The target is a DUF493 family protein from an unclassified Halobacteriovorax.

Target sequence: MVTELEEFKALLDDQYTWPAPYLFKFIVPKEELKTLETLVEGNQITEKPSKHGKYIAVSFTAVCNSSDIVLDMYKKVSTIPGILSL

Starting nanobody, numbered like the target straight along its chain: DVQLVESGGGLVQPGGSLRLSCAASGDTSFIISMGWYRQAPGKQRELVATIENVLTTKYADSVKGRFTISRDNAKNTVYLQMNSLRPEDTAVYYCNAGDLDYGDSEYDYWGQGTLVTVSS

Nothing here was tested in the laboratory: the structures, the contacts and every effect on binding come from computation.

The first variant carried Asn53Gly + Val54Ala + Leu55Phe, three neighbours in CDR2. Predicted binding was improved, and the variant became the current lead. Binder Val54 had lain against target Phe8, Tyr74, Ser85 and Leu86; Ala54 kept Tyr74, Leu86 and the backbone hydrogen bond to Ser85. Phe55 held Leu5 and Phe8, as Leu55 had, and added Tyr74. Position 53 made only slight contact either way. The larger aromatic surface at 55 may have helped, but the three mutations were never separated.

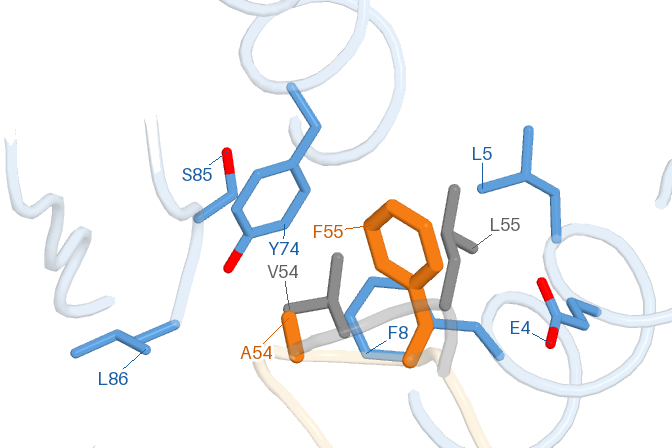
Val54Ala and Leu55Phe, with the old side chains in gray, the new ones in orange and target residues Leu5, Phe8, Tyr74, Ser85 and Leu86 among those in blue. The close-ups each come from a single predicted structure, whose polar contacts are dashed; the description keeps to bonds found in a majority of the models.

The second variant combined Thr57Ile in CDR2 with Asp101Gly + Glu106Leu in CDR3. Predicted binding was essentially unchanged, so the current lead stayed. Binder Asp101 had touched target Ser50 and Lys51 and hydrogen-bonded to the Lys51 backbone; Gly101 kept only a backbone-to-backbone bond there. Ile57 grazed Glu4 and Leu11, little more than Thr57 had done, and residue 106 met nothing before or after. Binder Asp104 gained a hydrogen bond to Ser50, which may have offset the lost side chain at 101.

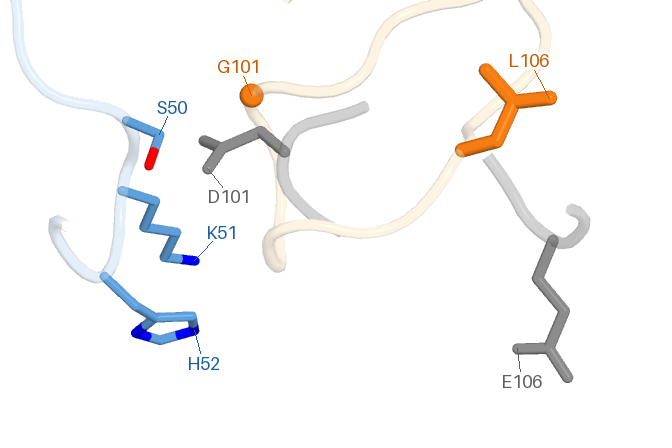
Asp101Gly and Glu106Leu in CDR3, near target residues Ser50, Lys51 and His52.

Next came Ser29Asp in CDR1 with Ser105Lys + Glu106Leu in CDR3. The modelled interface neither gained nor lost appreciably, and the current lead was kept. Asp29 formed a salt bridge with target Lys48, where Ser29 had made only light contact. However, binder Asp27 lost its own salt bridge with that same lysine. One ionic contact probably replaced another, leaving little net gain. Residues 105 and 106 had no contacts to change.

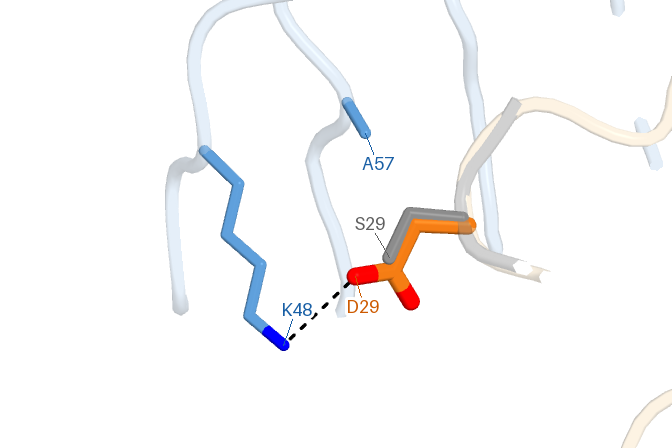
Ser29Asp in CDR1, beside target residues Lys48 and Ala57.

The following variant paired Phe30Ser in CDR1 with Leu100Lys in CDR3. The modelled interface deteriorated sharply, and the mutations were dropped. Binder Phe30 had been buried among target Ile27, Pro49, Ser50, Tyr55, Ile56 and Ala57, while Leu100 lay on Ile27 and Tyr55. Ser30 and Lys100 made none of these contacts. A small polar group and a charged one are poor substitutes for greasy side chains on a largely nonpolar patch, though the two losses cannot be weighed separately.

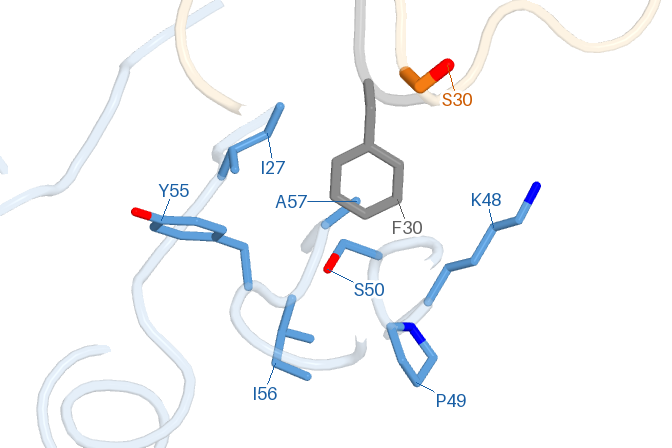
Phe30Ser in CDR1, with target residues Ile27, Pro49, Ser50, Tyr55, Ile56 and Ala57 among those drawn.

Thr57Arg in CDR2 was then combined with Leu100Met in CDR3. Predicted binding was improved, and this variant became the current lead. Where Thr57 had only brushed target Glu4, Arg57 reached along the helix to Glu7 and Leu11, a setting that offers a long, positively charged side chain both an acid and a nonpolar surface. Met100 kept Leu100's contacts with Ile27 and Tyr55. Binder Thr56 also gained a hydrogen bond to Glu4, and Asn73 one to the Leu23 backbone. The arginine is the more visible change, but the pair was not split.

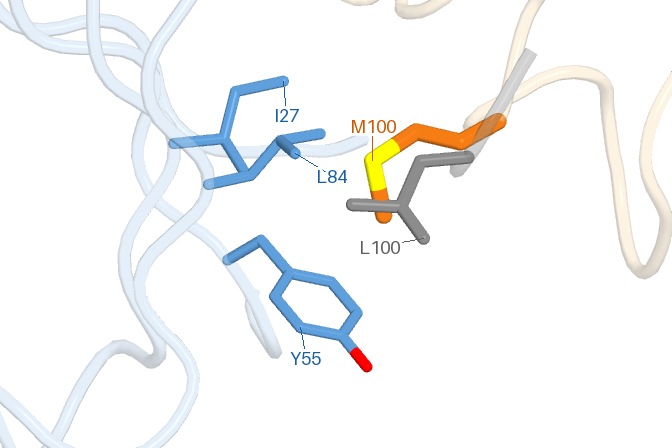
Leu100Met in CDR3, with target residues Ile27, Tyr55 and Leu84.

Phe30Trp in CDR1 and Asp101Tyr in CDR3 were tried together. Predicted binding was reduced, and the current lead stood. The contacts do not explain why: Trp30 touched the same six target residues as Phe30, and Tyr101 still met Ser50 and Lys51. Tyr101 did exchange the side-chain hydrogen bond to the Lys51 backbone for a backbone-to-backbone one, and it removed a negative charge beside a lysine.

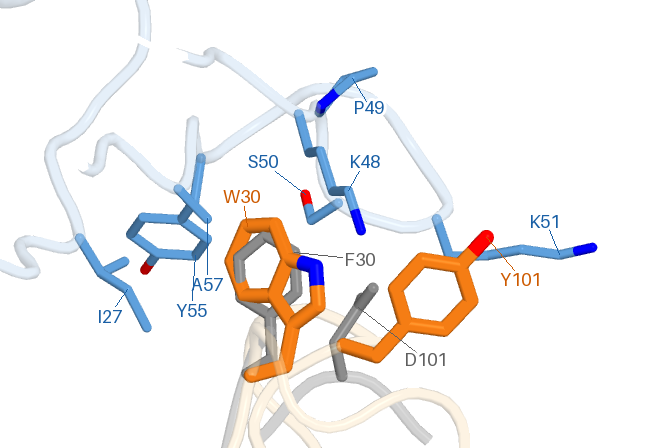
Phe30Trp and Asp101Tyr, around target residues Ile27, Pro49, Ser50, Lys51 and Tyr55.

Another variant joined Ser29Gln + Phe30Met in CDR1 to Tyr102Trp in CDR3. The modelled interface deteriorated, so nothing was carried forward. Gln29 settled on target Lys48 and Trp102 on Lys51, both fuller contacts than before. Met30, however, kept only Ile27, Ser50 and Ala57, giving up Pro49, Tyr55 and Ile56. The loss of aromatic surface at position 30 is a plausible cause, not an isolated one.

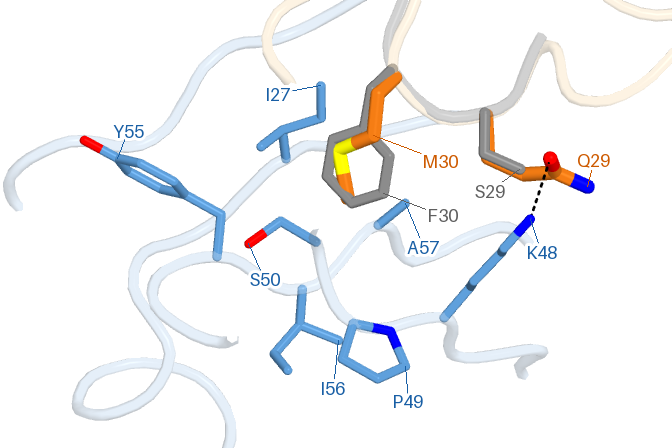
Phe30Met and Ser29Gln in CDR1, near target residues Ile27, Lys48, Pro49, Ser50, Tyr55, Ile56 and Ala57.

Thr56Gly + Arg57His in CDR2 came with Asp101Asn in CDR3. Predicted binding was reduced, leaving the current lead in place. Gly56 lost the hydrogen bond that Thr56 had made to target Glu4, and His57 touched Leu11 but no longer Glu7. Asn101 still bonded to the Lys51 backbone, without Asp101's packing against Ser50 and Lys51. The shorter side chains at 56 and 57 probably left the acidic helix less well covered.

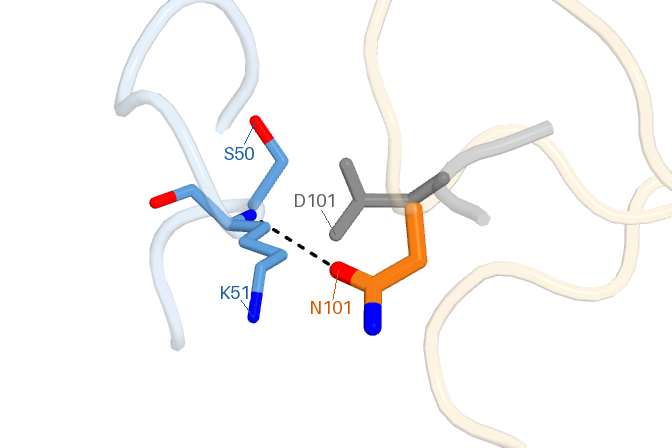
Asp101Asn in CDR3, facing target residues Ser50 and Lys51.

Ile32Val in CDR1 was tested with Ser105Lys in CDR3. Predicted binding was unchanged to any meaningful degree, and the current lead was retained. Val32 rested on target Leu86 just as Ile32 had, one compact nonpolar side chain standing in for another. Residue 105 again had no contact with the target, so adding a charge there altered nothing visible.

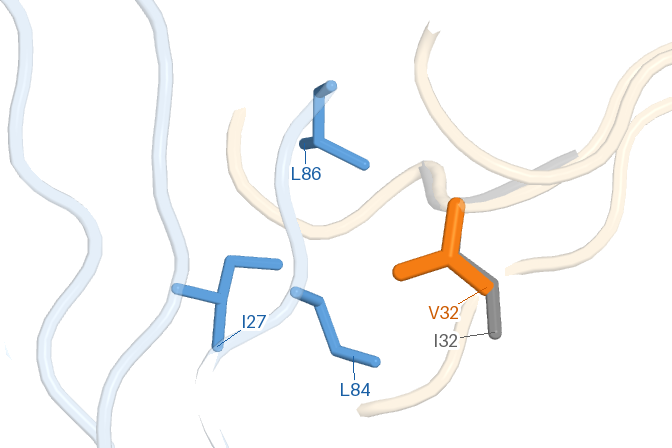
Ile32Val in CDR1, with target residues Ile27, Leu84 and Leu86.

Phe30Glu in CDR1 was joined by Gly53Leu in CDR2. The modelled interface deteriorated, and both mutations were discarded. Glu30 left the nonpolar patch, touching target Ser50 and Lys51 and bonding to the Lys51 backbone. Binder Asp101 lost its own bond there. Leu53 gained Leu84. A charged side chain seems a poor replacement for the phenylalanine, even with a lysine nearby.

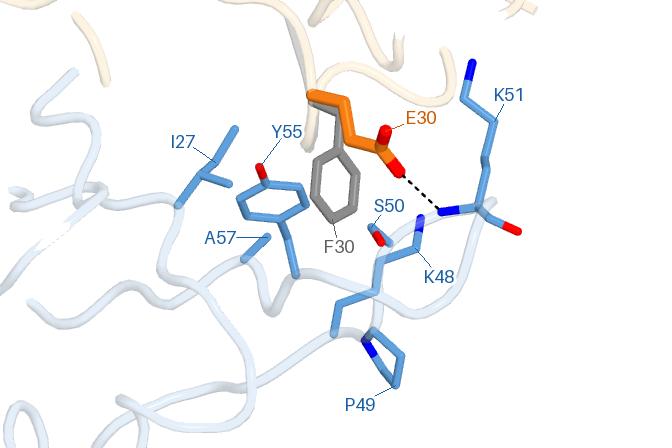
Phe30Glu in CDR1, with target residues Ile27, Pro49, Ser50, Lys51, Tyr55 and Ala57 among those shown.

The next pair was Arg57Asn in CDR2 and Tyr102Gly in CDR3. Predicted binding was reduced, and the current lead remained. Asn57 scarcely reached target Glu7 and lost Leu11, while Gly102 gave up a slight contact with Lys51. The shorter, uncharged side chain at 57 probably cost more, since it replaced the fuller contact.

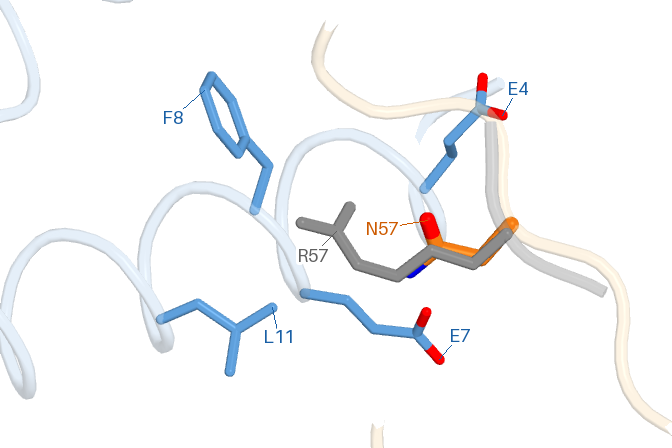
Arg57Asn in CDR2, beside target residues Glu4, Glu7, Phe8 and Leu11.

Ile32Met in CDR1 was combined with Gly103Gln + Asp104Thr in CDR3. The modelled interface deteriorated, so the current lead was unchanged. Met32 shifted from target Leu86 to Leu84. Thr104 lost the hydrogen bond Asp104 had made to His52, and binder Asp101, though not mutated, lost its contacts with Ser50 and Lys51. The CDR3 losses are the likelier cause, as they removed several polar contacts at once.

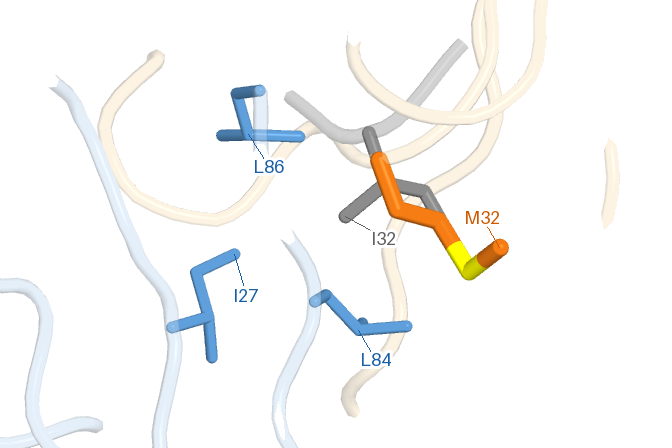
Ile32Met in CDR1, near target residues Ile27, Leu84 and Leu86.

Phe30Ala + Ile32Leu in CDR1 accompanied Asp101Glu in CDR3. Predicted binding was reduced by a wide margin, and the variant was rejected. Ala30 kept only a slight touch on target Ile27, and Leu32 moved from Leu86 to Leu84. Glu101, with the same charge on a longer side chain, bonded to Ser50 and the His52 backbone instead of the Lys51 backbone. Emptying the patch under position 30 is the most obvious loss.

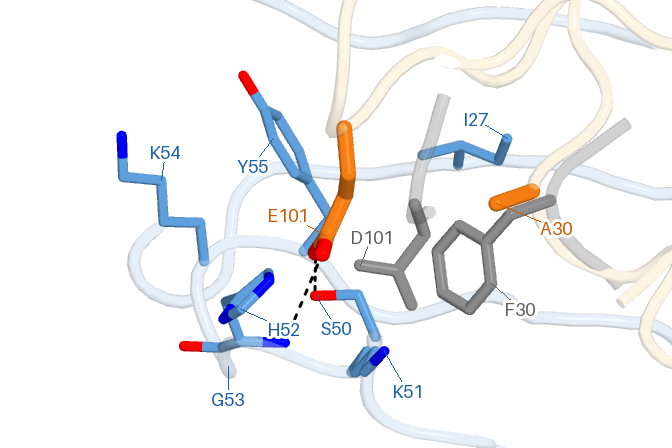
Asp101Glu and Phe30Ala, with target residues Ile27, Ser50, Lys51, His52 and Tyr55 among those drawn.

Phe30Tyr + Ile31Pro in CDR1 were put together with Gly53Ser in CDR2. The modelled interface deteriorated severely, and the current lead held. Tyr30 kept much of the patch but lost target Tyr55 and Ile56. Pro31 and Ser53 made only slight contacts, as their predecessors had. Elsewhere, binder Ile32 lost Leu86 and Thr56 lost its bond to Glu4. Proline restricts a backbone, so a disturbed CDR1 is possible, but the contacts cannot prove it.

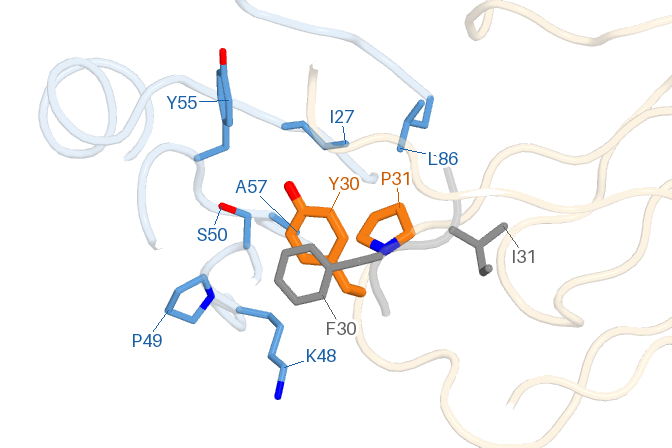
Phe30Tyr and Ile31Pro, with the old binder laid onto the new pose and target residues including Ile27, Pro49, Ser50, Tyr55 and Leu86.

Ser29Tyr + Phe30Tyr in CDR1 were tried with Phe55Leu in CDR2. Predicted binding was about level with the current lead, which was kept. Tyr30 retained most of the patch and added hydrogen bonds to target backbone, while Tyr29 lay on Lys48. Against that, Leu55 lost Tyr74, and binder Asp27 lost its salt bridge with Lys48. Gains and losses may have cancelled.

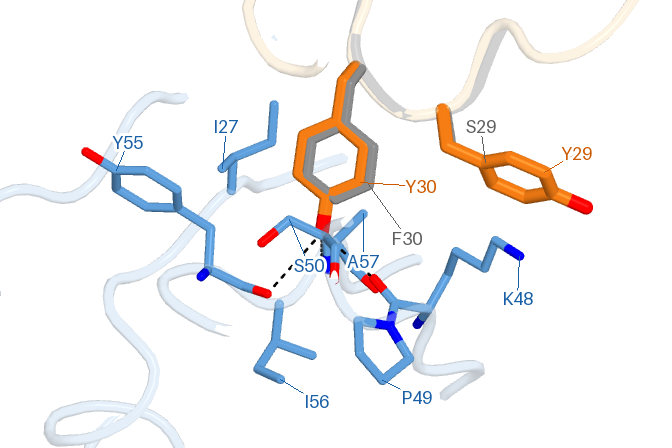
Phe30Tyr and Ser29Tyr in CDR1, among target residues Ile27, Lys48, Pro49, Ser50, Tyr55, Ile56 and Ala57.

Ser29Trp in CDR1, Arg57Asp in CDR2 and Asp104His in CDR3 formed the next variant. Predicted binding was reduced heavily, and none of the three was kept. Trp29 gained target Thr46, Lys48 and Ala57. Asp57, though, placed a negative charge near Glu4 and Glu7, and His104 lost the hydrogen bond to His52. Repulsion between like charges at 57 is a reasonable explanation.

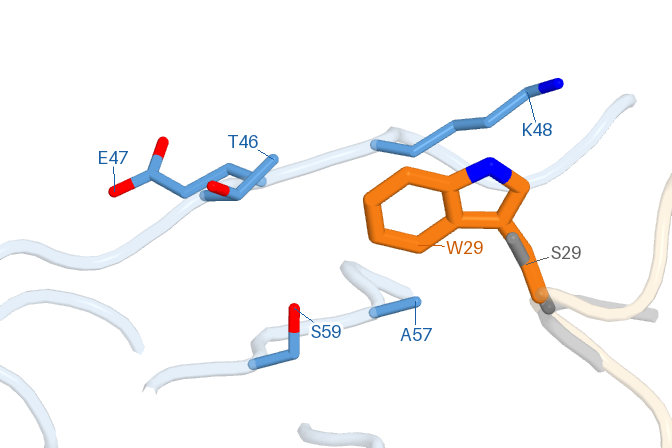
Ser29Trp in CDR1, with target residues Thr46, Lys48 and Ala57 among those shown.

Ala54Thr + Phe55Leu + Tyr59Met all fell in CDR2. The modelled interface deteriorated greatly, and the current lead stayed. Thr54 kept its contacts and added target Phe8, but Leu55 lost Tyr74 and Met59 lost the hydrogen bond Tyr59 had made to Glu7. Binder Arg57 also let go of Leu11. Methionine's nonpolar side chain could not replace that polar contact with an acid.

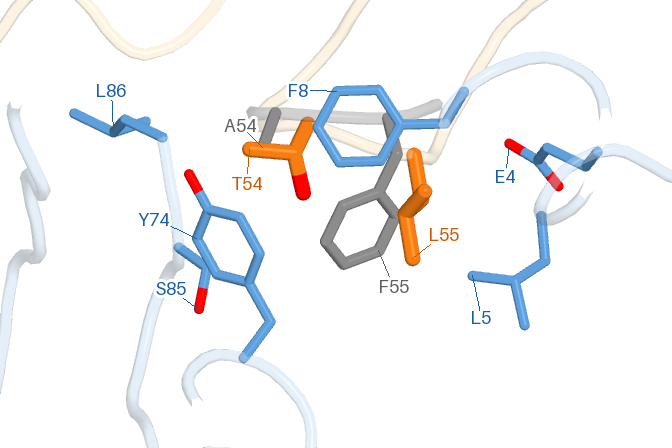
Ala54Thr and Phe55Leu in CDR2, with target residues Leu5, Phe8, Tyr74, Ser85 and Leu86 among those drawn.

Arg57Ile in CDR2 was paired with Asp101Gly in CDR3. Predicted binding was reduced, and the current lead was retained. Ile57 made only faint contact with target Glu4, Glu7 and Leu11, and Gly101 lost every contact with Ser50 and Lys51. Both positions had lost a charged side chain opposite an oppositely charged target residue.

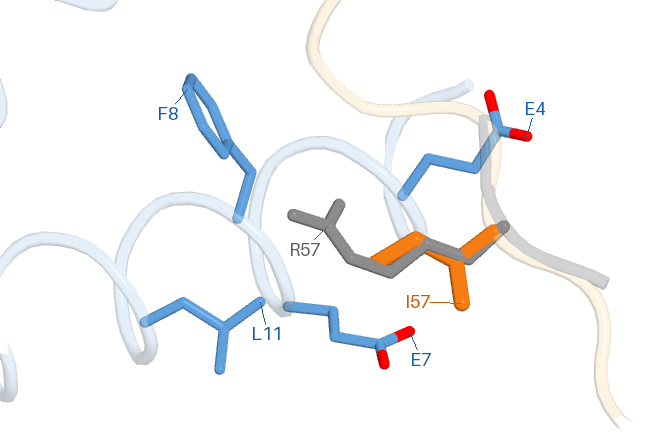
Arg57Ile in CDR2, near target residues Glu4, Glu7, Phe8 and Leu11.

Gly53His + Ala54Tyr + Arg57Tyr again changed CDR2 alone. Predicted binding was reduced drastically, so the current lead was not replaced. His53 touched target Leu84, and Tyr54 bonded to the Ile83 backbone but lost Tyr74 and Leu86. Tyr57 met Glu4 and Leu11, not Glu7. The bulk of tyrosine at 54 may have been hard to fit where alanine had sat.

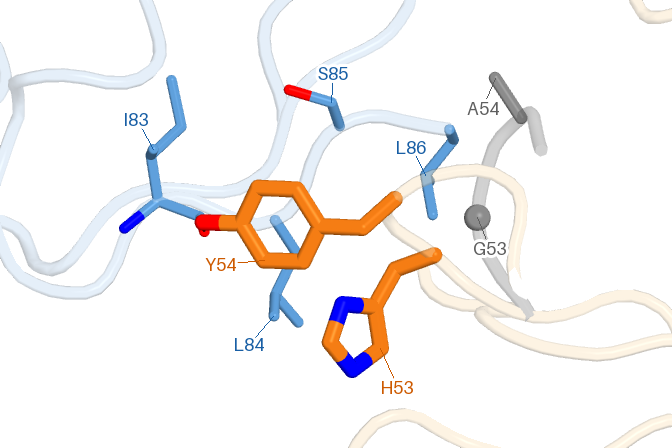
Ala54Tyr and Gly53His, with the old binder laid onto the new pose and target residues Ile83, Leu84, Ser85 and Leu86.

The overall best is therefore the lead set by Thr57Arg + Leu100Met, built on Asn53Gly + Val54Ala + Leu55Phe. Its predicted binding is far better than that of the starting nanobody.

Final design: DVQLVESGGGLVQPGGSLRLSCAASGDTSFIISMGWYRQAPGKQRELVATIEGAFTRKYADSVKGRFTISRDNAKNTVYLQMNSLRPEDTAVYYCNAGDMDYGDSEYDYWGQGTLVTVSS

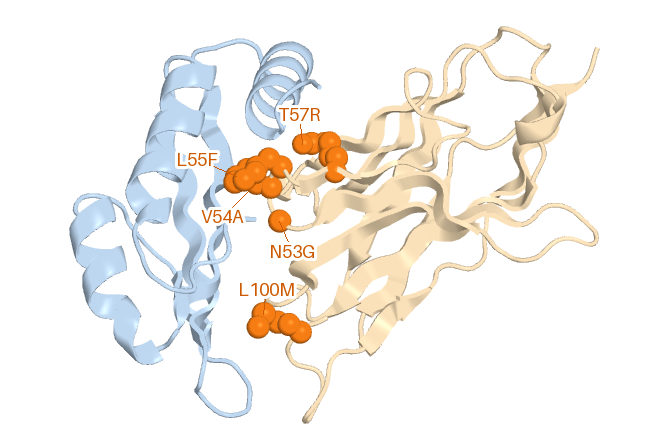
The whole final complex, with the target in pale blue, the binder in pale orange and the side chains that differ from the start as orange spheres.

What does this target want from a binder? Mutations always came in groups, so these lessons are tendencies that the predictions favor, not proofs. At binder position 30, they favor a large aromatic side chain over the patch from target Ile27 to Ala57. Phenylalanine served best; serine, alanine, glutamate and methionine all appeared in losing variants, tryptophan did too, and tyrosine gave mixed results. Position 100, beside Ile27 and Tyr55, suits a nonpolar side chain such as leucine or methionine, and lysine is best avoided.

Against the target's acidic helix, arginine at 57 is favored, near Glu7 and Leu11. Every replacement for it coincided with a loss, and aspartate also brought like charges together. Thr56 and Tyr59 add polar contacts to Glu4 and Glu7 that are worth keeping. At 55, phenylalanine looks preferable for covering Leu5, Phe8 and Tyr74, though leucine was tolerated once. A small residue at 54 fits beside Tyr74 and Leu86, and tyrosine there is a risk.

Near Lys51, aspartate at 101 is the safest choice: glycine was neutral once, but every change made there since arginine took position 57 accompanied a loss. At 32, isoleucine or valine is sufficient. Positions 105 and 106 never touched the target, so they offer little to gain.